Mutations in an antibody Fv directed against an archaeal cupin domain-containing protein

Target, a cupin domain-containing protein from Archaea: MITRAVDTKTVKVTNKITRRMVVCGQKCQIIEFVLEKGAVIPAHRHPHEQIGYVQKGKLKMLIDGQISILTQGDGYWIEPNVEHEVEVLEDSIAIDVFSPPREDFKT

Starting Fv, numbered sequentially along each chain: VH: QVQLKQSGAELMKPGASVKISCKATGYTFKTHYMEWVKQRPGHGLEWIGEIFGLFGTANYNEKFKGKATLTADTSSNTAYMQLSSLTSEDSAVYYCARIMYNDRYRVSVHGMDFWGQGTSVTVSS VL: DIQLTQSPASLSASVGETVTITCRASGNIYNRLAWYQQKQGKSPQLLVYNANNLEDGVPSRFSGSGSGTQYSLKINSLQPEDFGNYYCQHGYRLPLTFGGGTKLELK

Here is the predicted structure of the unmutated complex.
């Protein structure tokens, strides 16, 4: 099954953050985040395993007490229930994969 | 409005097991963590563990592994805690509590913003 | 595991006084600190989260402050309904832990 970008919905989370569910399978889900410089995704956690990478830009990530600066092509792995926080240092695009799918991101 | 309603008081014999329920209303149960907390007189509050509704997966305080078993039923929006092999040390009030949820970002944050009324468990000597 | 040391263990005060309760963490909890009030025979109620954010419906005479390992709850101009027990709790990492509590009594 193919999902066309025009058929996906973009959700405005804040004035500086949008998310778009690119595709959702039975066990995995891809989310695109478009992030404006200065945005902050506050510290949070979820039971879903998360992997992703920076397609464009620069992010400061605090994962389980460890700070890393990530740029284009860098990847990250967030284990279930691990707290993480993101500060957007430059206009960025992050591609995140969740397993299992985030039910709360389907709408 | 969010409400957590727990099952009633239990008087138990040593060695028995008890199952406490916590029924959630007023929010989307399956996308939230539910915490369980023990309070004995004079001992303050102890975190037992938590369960995420949709997955039914639990995280436990190591102290309570083997003592407590957490489950969830999304069809009834109810979380459960079973305590096994009861002793007098298990006599306490047990609370369920919801982890705070940021609706804008749709993520769990910290803090327990709604609590059940508590369930008293008394284990006879 | 992160331990929380709460002080004082008990405190006597009169209506109209200002009191401060402190909570010290054994390691940095990055402001993931909550304060609860528990009146006798009742469930705990959230007062403050993220160290200094007042929960909706909590009177403005309550305030939280601190960072790193040192946190405080301040109650200005005590009212009769403020007497009871107070607990701090960190939500930075599992396991979640509570402070030992502070009993606030009418003098």
């Amino acid at each position: 099954m193919i999902t066309r970008a025009v058929d996906t919905k973009t959700v405005k989370v804040t004035n500086k953050i949008t998310r778009r569910m690119v595709v959702c399978g039975q066990k995995c889900q891809i989310i695109e985040f478009v992030l404006e410089k200065g945005a902050v995704i506050p510290a949070h956690r979820h039971p879903h395993e998360q992997i992703g990478y920076v397609q464009k830009g620069k992010l400061k990530m605090l994962i389980d007490g460890q700070i890393s600066i990530l740029t284009q092509g860098d990847g990250y792995w967030i284990e279930p229930n691990v707290e993480h926080e993101v500060e957007v240092l430059e206009d960025s695009i992050a591609i995140d994969v969740f397993s299992p799918p985030r039910e709360d991101f389907k709408t | 409005q969010v409400q957590l309603k727990q099952s009633g008081a239990e008087l138990m014999k040593p060695g028995a097991s008890v199952k406490i329920s916590c029924k959630a209303t007023g929010y989307t149960f399956k996308t939230h963590y539910m915490e369980w907390v023990k309070q004995r007189p004079g001992h303050g509050l102890e975190w037992i563990g938590e369960i995420f509704g949709l997955f039914g997966t639990a995280n436990y305080n190591e102290k309570f592994k083997g003592k407590a078993t957490l489950t969830a039923d999304t069809s009834s929006n109810t979380a459960y805690m079973q305590l096994s092999s009861l002793t007098s040390e298990d006599s306490a009030v047990y609370y369920c509590a919801r982890i705070m949820y940021n609706d804008r970002y749709r993520v769990s944050v910290h803090g327990m913003d709604f609590w059940g009324q508590g369930t008293s468990v008394t284990v006879s000597s | 595991d992160i331990q929380l040391t709460q002080s004082p263990a008990s405190l006597s005060a009169s209506v109209g006084e200002t009191v401060t309760i402190t909570c010290r963490a054994s390691g940095n909890i990055y402001n993931r600190l909550a304060w609860y009030q528990q009146k006798q025979g009742k469930s705990p109620q959230l007062l403050v989260y993220n160290a200094n954010n007042l929960e909706d419906g909590v009177p403005s005479r309550f305030s939280g402050s601190g960072s790193g390992t040192q946190y405080s709850l301040k109650i200005n101009s005590l009212q009769p309904e403020d007497f009871g027990n107070y607990y701090c709790q960190h939500g930075y990492r599992l396991p979640l832990t509570f402070g030992g509590g502070t009993k606030l009594e009418l003098k």

All structures and effects on binding described here came from computation, not experiment.

(1) VH Phe55Thr + VH Tyr101Ile + VL Tyr92Phe + VL Arg93Lys was compared with the starting design. VH Phe55 had packed against target Pro47, His48 and Pro100, while VH Tyr101, VL Tyr92 and VL Arg93 made polar contacts with target Asp104, Gly65 and Asp64, respectively. The mutant was predicted to be strongly deleterious. No reliable pose emerged, and no single mutation could be blamed.

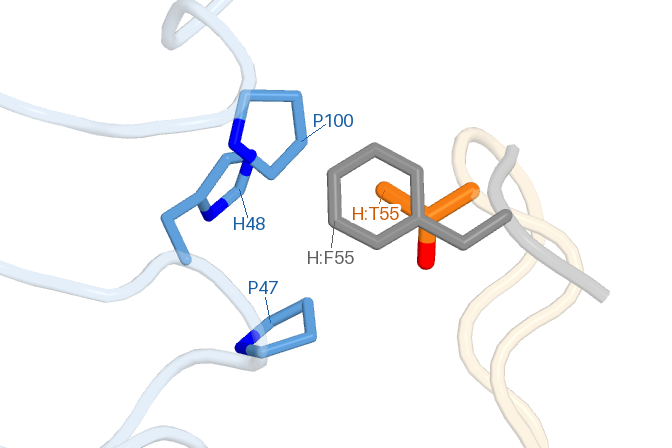
VH Phe55Thr near target Pro47, His48 and Pro100, with the old side chain gray, the new one orange and target residues blue. Only one of the repeated predictions is pictured each time, with dashes for its possible hydrogen bonds; only those that persist from model to model count as bonds in the text.

(2) VH Phe52Tyr + Phe55Lys altered the CDR-H2 rings resting on target Pro47 and His48. The pair was predicted to be deleterious. The pose shifted, VH Tyr52 retained only target Pro47, and VH Lys55 found no stable partner, probably because a flexible, charged chain replaces a flat packing surface poorly.

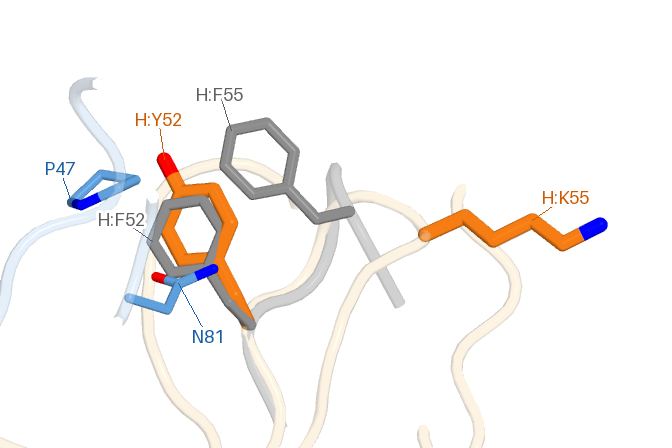
VH Phe52Tyr + Phe55Lys with target Pro47 and Asn81, the old binder superimposed on the new pose.

(3) VH Tyr101Trp + VH Arg106Leu + VH Val109Ala + VL Arg93Gly included three CDR-H3 positions. VH Tyr101 and Arg106 had hydrogen-bonded to target Asp104, VH Val109 grazed target Ala43 and His44, and VL Arg93 formed a salt bridge with target Asp64. A strongly deleterious effect was predicted. The complex could not be modelled with confidence, possibly because several polar anchors were removed together.

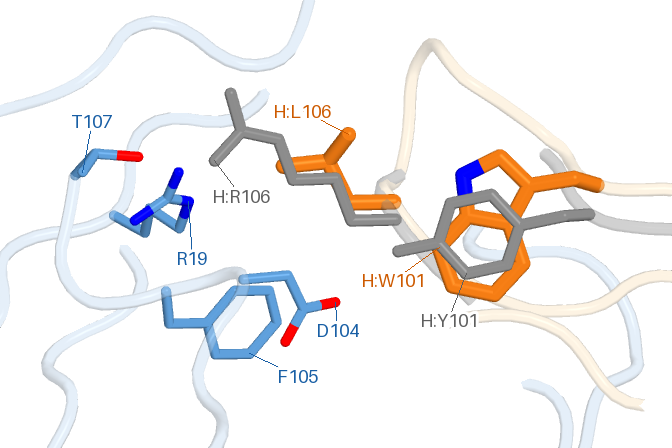
VH Arg106Leu and Tyr101Trp with target Arg19, Asp104, Phe105 and Thr107.

(4) In VH Tyr105Val + Val107Asp, the original tyrosine had covered target Val13, Thr14, Ile41 and Pro42 and hydrogen-bonded to the Val40 backbone; the valine lay against target His44. This combination was predicted to be highly deleterious and gave no dependable pose. Shrinking the ring and introducing charge at a packed position may both have been costly.

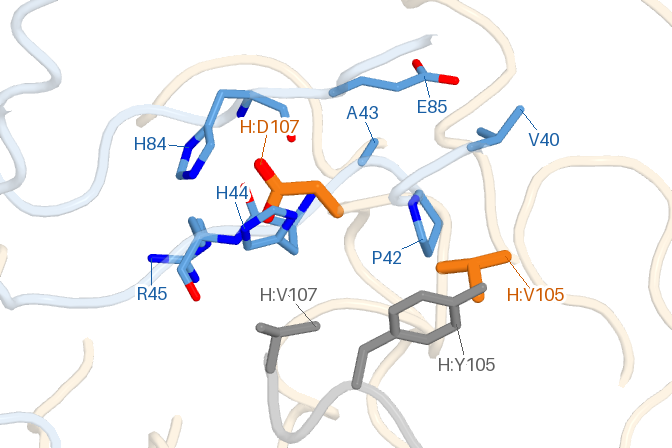
VH Tyr105Val + Val107Asp, overlaid on the earlier pose, near target Val40, Pro42 and His44.

(5) VH Tyr105Phe + VL Tyr30Leu removed the hydroxyl from that same ring and replaced a CDR-L1 tyrosine lying against target Gly65. The mutant was predicted to be beneficial and became the current lead. VH Phe105 gave up the bond to target Val40 but added packing against Ile17, suggesting that this largely nonpolar patch suited a plain ring. VL Leu30 only brushed target Leu62 and Gly65, and VL Tyr92 lost its hydrogen bond. The two contributions were not separated.

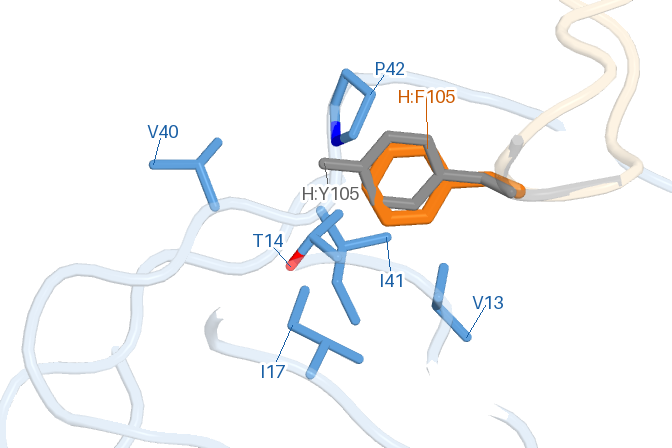
VH Tyr105Phe with target Val13, Thr14, Ile17, Val40, Ile41 and Pro42.

(6) VH Asp103Gly + VH Phe105Tyr + VH Arg106Ile + VL Leu30Tyr restored both tyrosines. VH Asp103 had no lasting contact, whereas VH Arg106 bonded to the backbone of target Asp104 and Thr107. Relative to the current lead, the set was predicted to be strongly deleterious. VH Ile106 lacked those bonds, and VH Tyr105 missed target Ile17 and Ile41. Glycine may also have loosened the loop.

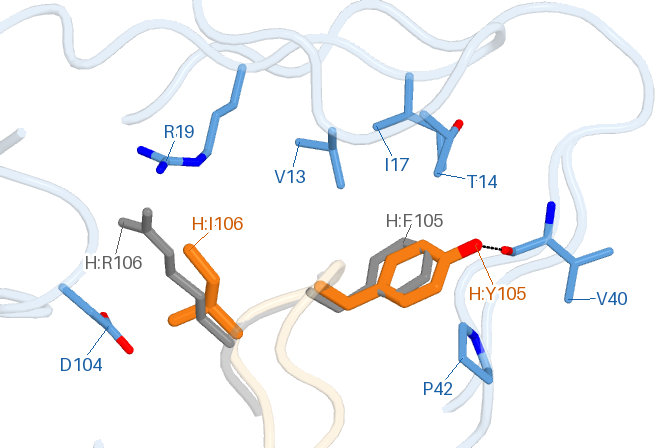
VH Phe105Tyr and Arg106Ile with target Val13, Ile17, Arg19, Pro42 and Asp104.

(7) VH Val107His + Ser108Asp changed the residues that packed against target His44 and paired backbone to backbone with target Arg45. The predicted effect was strongly deleterious. VH His107 gained a hydrogen bond to target His44, but VH Asp108 lost the backbone pairing, which may have mattered more by holding CDR-H3 in register.

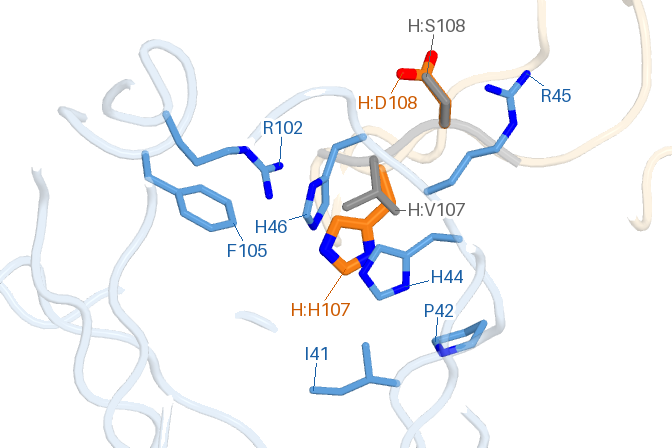
VH Val107His + Ser108Asp with target His44, Arg45 and His46.

(8) VH Tyr33Ser + VH Met34Ala + VH Arg106Glu + VL Arg93Gly extended into CDR-H1. VH Tyr33 had lain across target Arg45, His46 and Pro47 and bonded to Asn81; VH Met34 had no stable contact. The arginines engaged target Asp104 and Asp64, respectively. The mutant was predicted to be severely deleterious, with no credible pose. Glutamate could in principle complement nearby target Arg19, but any such gain was apparently outweighed.

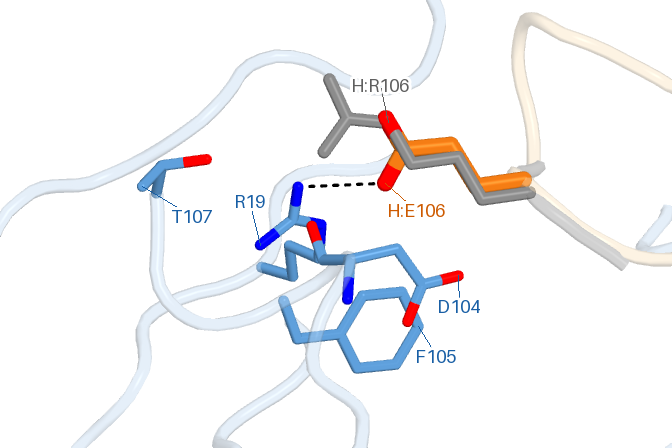
VH Arg106Glu with target Arg19, Asp104, Phe105 and Thr107.

(9) VH Glu50Ala + Asn59Lys replaced a salt-bridge partner of target Arg45 and a residue skimming target Asn81. These mutations were predicted to be strongly deleterious. VH Lys59 packed against target Asn81, and VH Glu35 took up a salt bridge with target Arg45, but VH Ala50 made no lasting contact. Removing an acid and adding a base probably made this region less hospitable to the target's arginine.

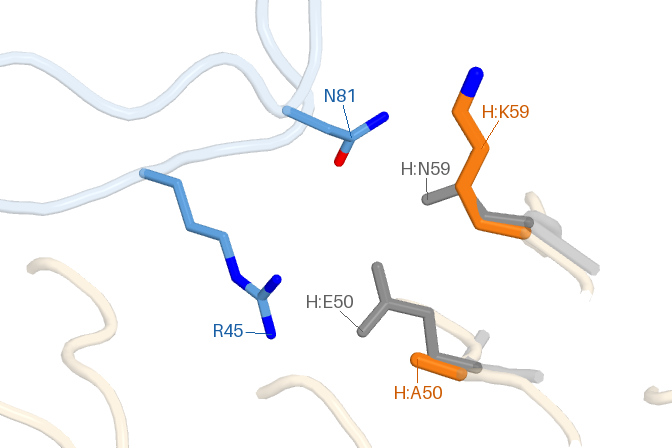
VH Glu50Ala + Asn59Lys with target Arg45 and Asn81.

(10) VH Tyr101Trp + Ser108Arg enlarged residues that had hydrogen-bonded to target Asp104 and the Arg45 backbone, respectively. The pair was predicted to be highly deleterious, and its placement was uncertain. Crowding, or repulsion from target Arg45, could have been responsible.

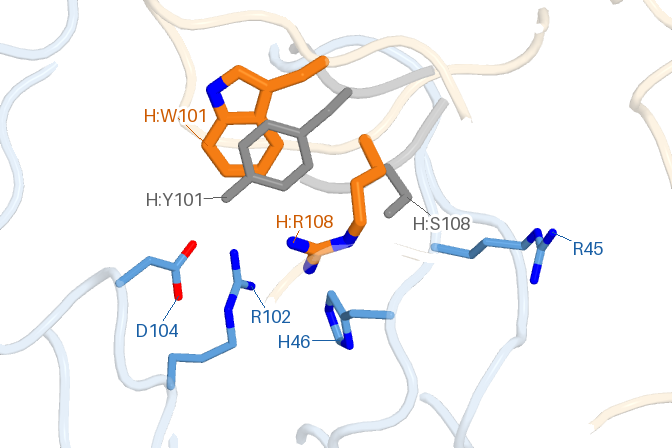
VH Ser108Arg + Tyr101Trp with target Arg45, His46, Arg102 and Asp104.

(11) VH Phe55Lys + Arg106Tyr replaced the ring over target Pro47, His48 and Pro100 and the arginine bonded to the backbone of target Asp104 and Thr107. A deleterious effect was predicted. VH Lys55 again went unpartnered. VH Tyr106 packed against target Asp104 and Phe105 and kept a main-chain bond to Arg102, but lost the other hydrogen bonds, for which packing seemingly did not compensate.

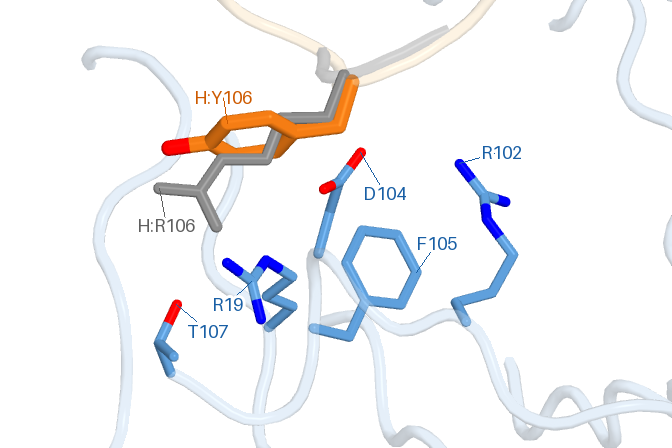
VH Arg106Tyr with target Arg19, Arg102, Asp104, Phe105 and Thr107.

(12) VH Tyr33Asp + Ile99Tyr altered the ring spanning target Arg45 to Pro47 and an isoleucine in marginal contact with target Arg45. The mutant was predicted to be strongly deleterious and yielded no trustworthy pose. Aspartate presumably could not replace the ring's broad surface, and the larger residue at VH 99 may have fitted poorly.

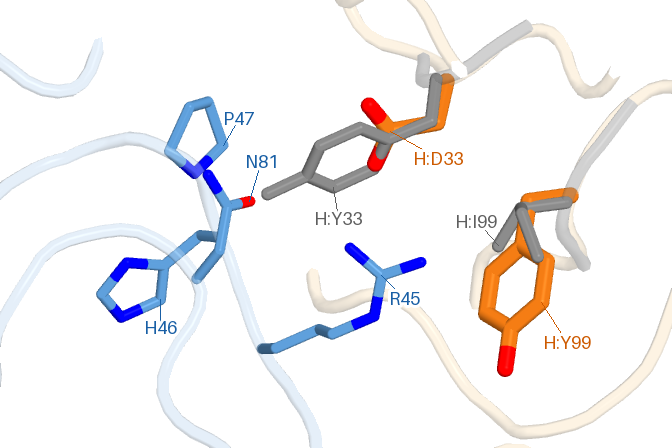
VH Tyr33Asp + Ile99Tyr with target Arg45, His46, Pro47 and Asn81.

(13) VH Phe105Leu + Arg106Gln changed the ring in the target's Val13/Ile17 patch and the arginine lying close to the like charge of target Arg19. Together they were predicted to be deleterious. VH Gln106 hydrogen-bonded to target Arg19 and the Asp104 backbone, though not to Thr107. VH Leu105 reached only target Pro42, so lost packing was a plausible cause.

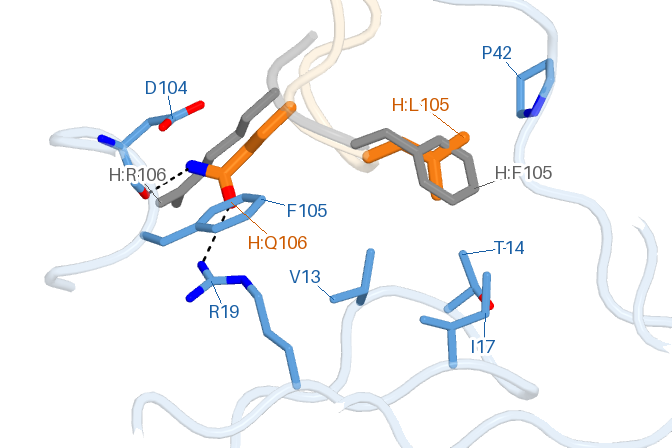
VH Phe105Leu + Arg106Gln with target Val13, Ile17, Arg19, Pro42 and Asp104.

(14) VH Leu54Tyr + VL Leu30Ala replaced one leucine resting against target Glu103 and another grazing target Leu62 and Gly65. This mutant was predicted to be deleterious. VH Tyr54 made the same contact as before, while VL Ala30 no longer reached the target. These small differences did not clearly explain the result.

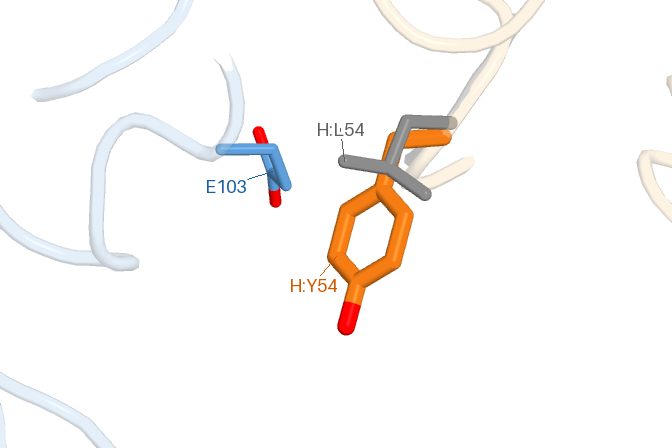
VH Leu54Tyr beside target Glu103.

(15) VH Phe52Glu + Phe55Leu substituted both rings that covered target Pro47 and His48. The change was predicted to be strongly deleterious, and no convincing pose was found. Prolines often pack well against aromatic faces, which neither new residue offered.

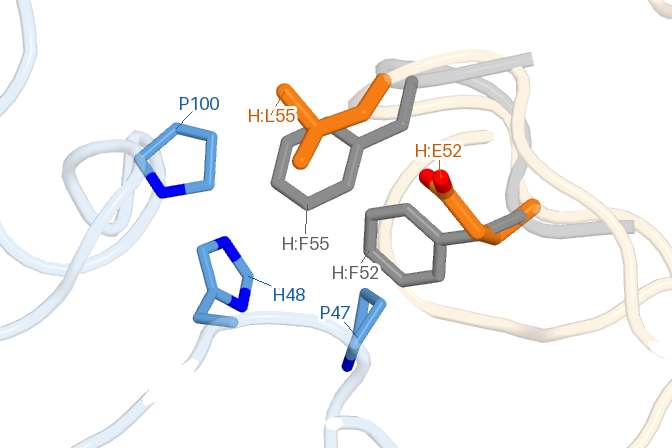
VH Phe52Glu + Phe55Leu, overlaid on the earlier pose, with target Pro47, His48 and Pro100.

(16) VH Phe52Tyr + VH Phe55Tyr + VH Arg104Ile + VL Tyr92Phe added hydroxyls to those rings. VH Arg104 had packed against target Val13 and Thr14 and bonded to the Val13 backbone, and VL Tyr92 rested on target Gly65. Predicted to be beneficial, this mutant became the current lead. VH Tyr55 kept its packing and added a hydrogen bond to target His48, a plausible but unisolated source of the gain. VH Tyr52 retained target Pro47, VH Ile104 made only light contact, and VL Phe92 stayed on target Gly65. The bonds from VH Tyr101 to target Asp104 and from VH Arg106 to target Thr107 disappeared, so neither seemed essential.

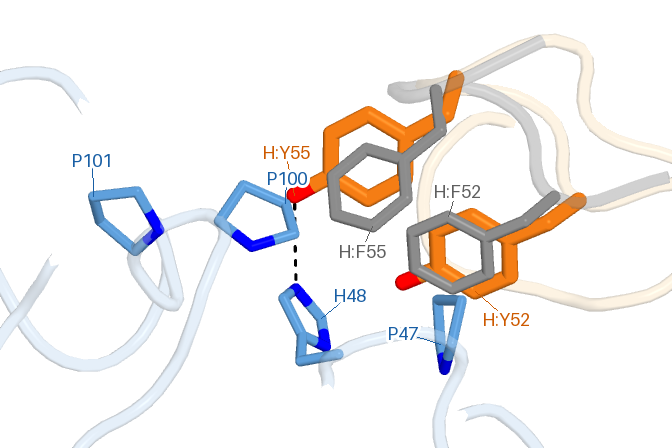
VH Phe55Tyr and Phe52Tyr with target Pro47, His48, Pro100 and Pro101.

(17) VH Gly53Pro + Ile99Leu changed a CDR-H2 glycine with no stable target contact and the isoleucine skimming target Arg45. The pair was predicted to be beneficial and was carried forward. Contacts at both positions were unchanged and did not explain the gain, although proline may have stiffened the loop between VH Tyr52 and Tyr55.

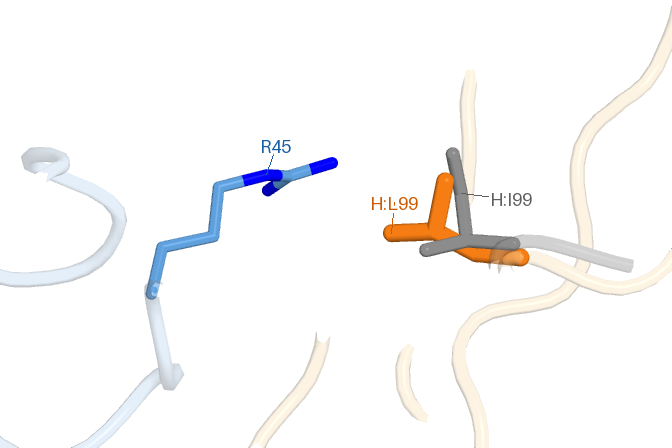
VH Ile99Leu beside target Arg45.

Mutant 17 was the best design overall, with a confidently modelled interface and a large predicted improvement over the start. It carried VH Phe52Tyr + Gly53Pro + Phe55Tyr + Ile99Leu + Arg104Ile + Tyr105Phe and VL Tyr30Leu + Tyr92Phe.

Final Fv: VH: QVQLKQSGAELMKPGASVKISCKATGYTFKTHYMEWVKQRPGHGLEWIGEIYPLYGTANYNEKFKGKATLTADTSSNTAYMQLSSLTSEDSAVYYCARLMYNDIFRVSVHGMDFWGQGTSVTVSS VL: DIQLTQSPASLSASVGETVTITCRASGNILNRLAWYQQKQGKSPQLLVYNANNLEDGVPSRFSGSGSGTQYSLKINSLQPEDFGNYYCQHGFRLPLTFGGGTKLELK

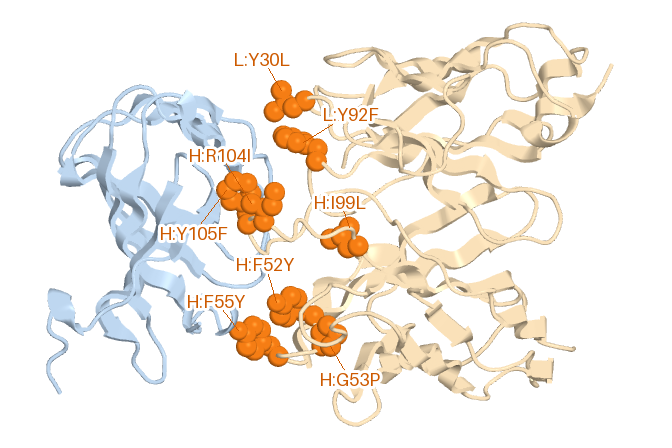
The final complex, with the target pale blue, the binder pale orange and side chains that differ from the start as orange spheres.

The predictions favored aromatic cover for the target's Arg45 to His48 loop, supplied by VH Tyr33, Tyr52 and Tyr55, the last also bonding to target His48 and the Pro101 backbone. They favored phenylalanine at VH 105 for the patch around target Val13, Ile17, Ile41 and Pro42. Compact VH Val107 and Ser108 lay against target His44 and the Arg45 backbone, and VH Arg106 held the backbone of target Arg102 and Asp104 despite nearby Arg19. Complementary charges completed the interface: VH Glu35 and Glu50 for target Arg45, VL Arg32 for target Glu83 and Glu85, and VL Arg93 for target Asp64. With the caveat that mutations were always combined, the predictions disfavored replacing the rings at VH 33, 52, 55 or 105 with nonaromatic residues, placing bulk or charge at VH 107 and 108, and removing VH Glu50, VH Arg106 or VL Arg93.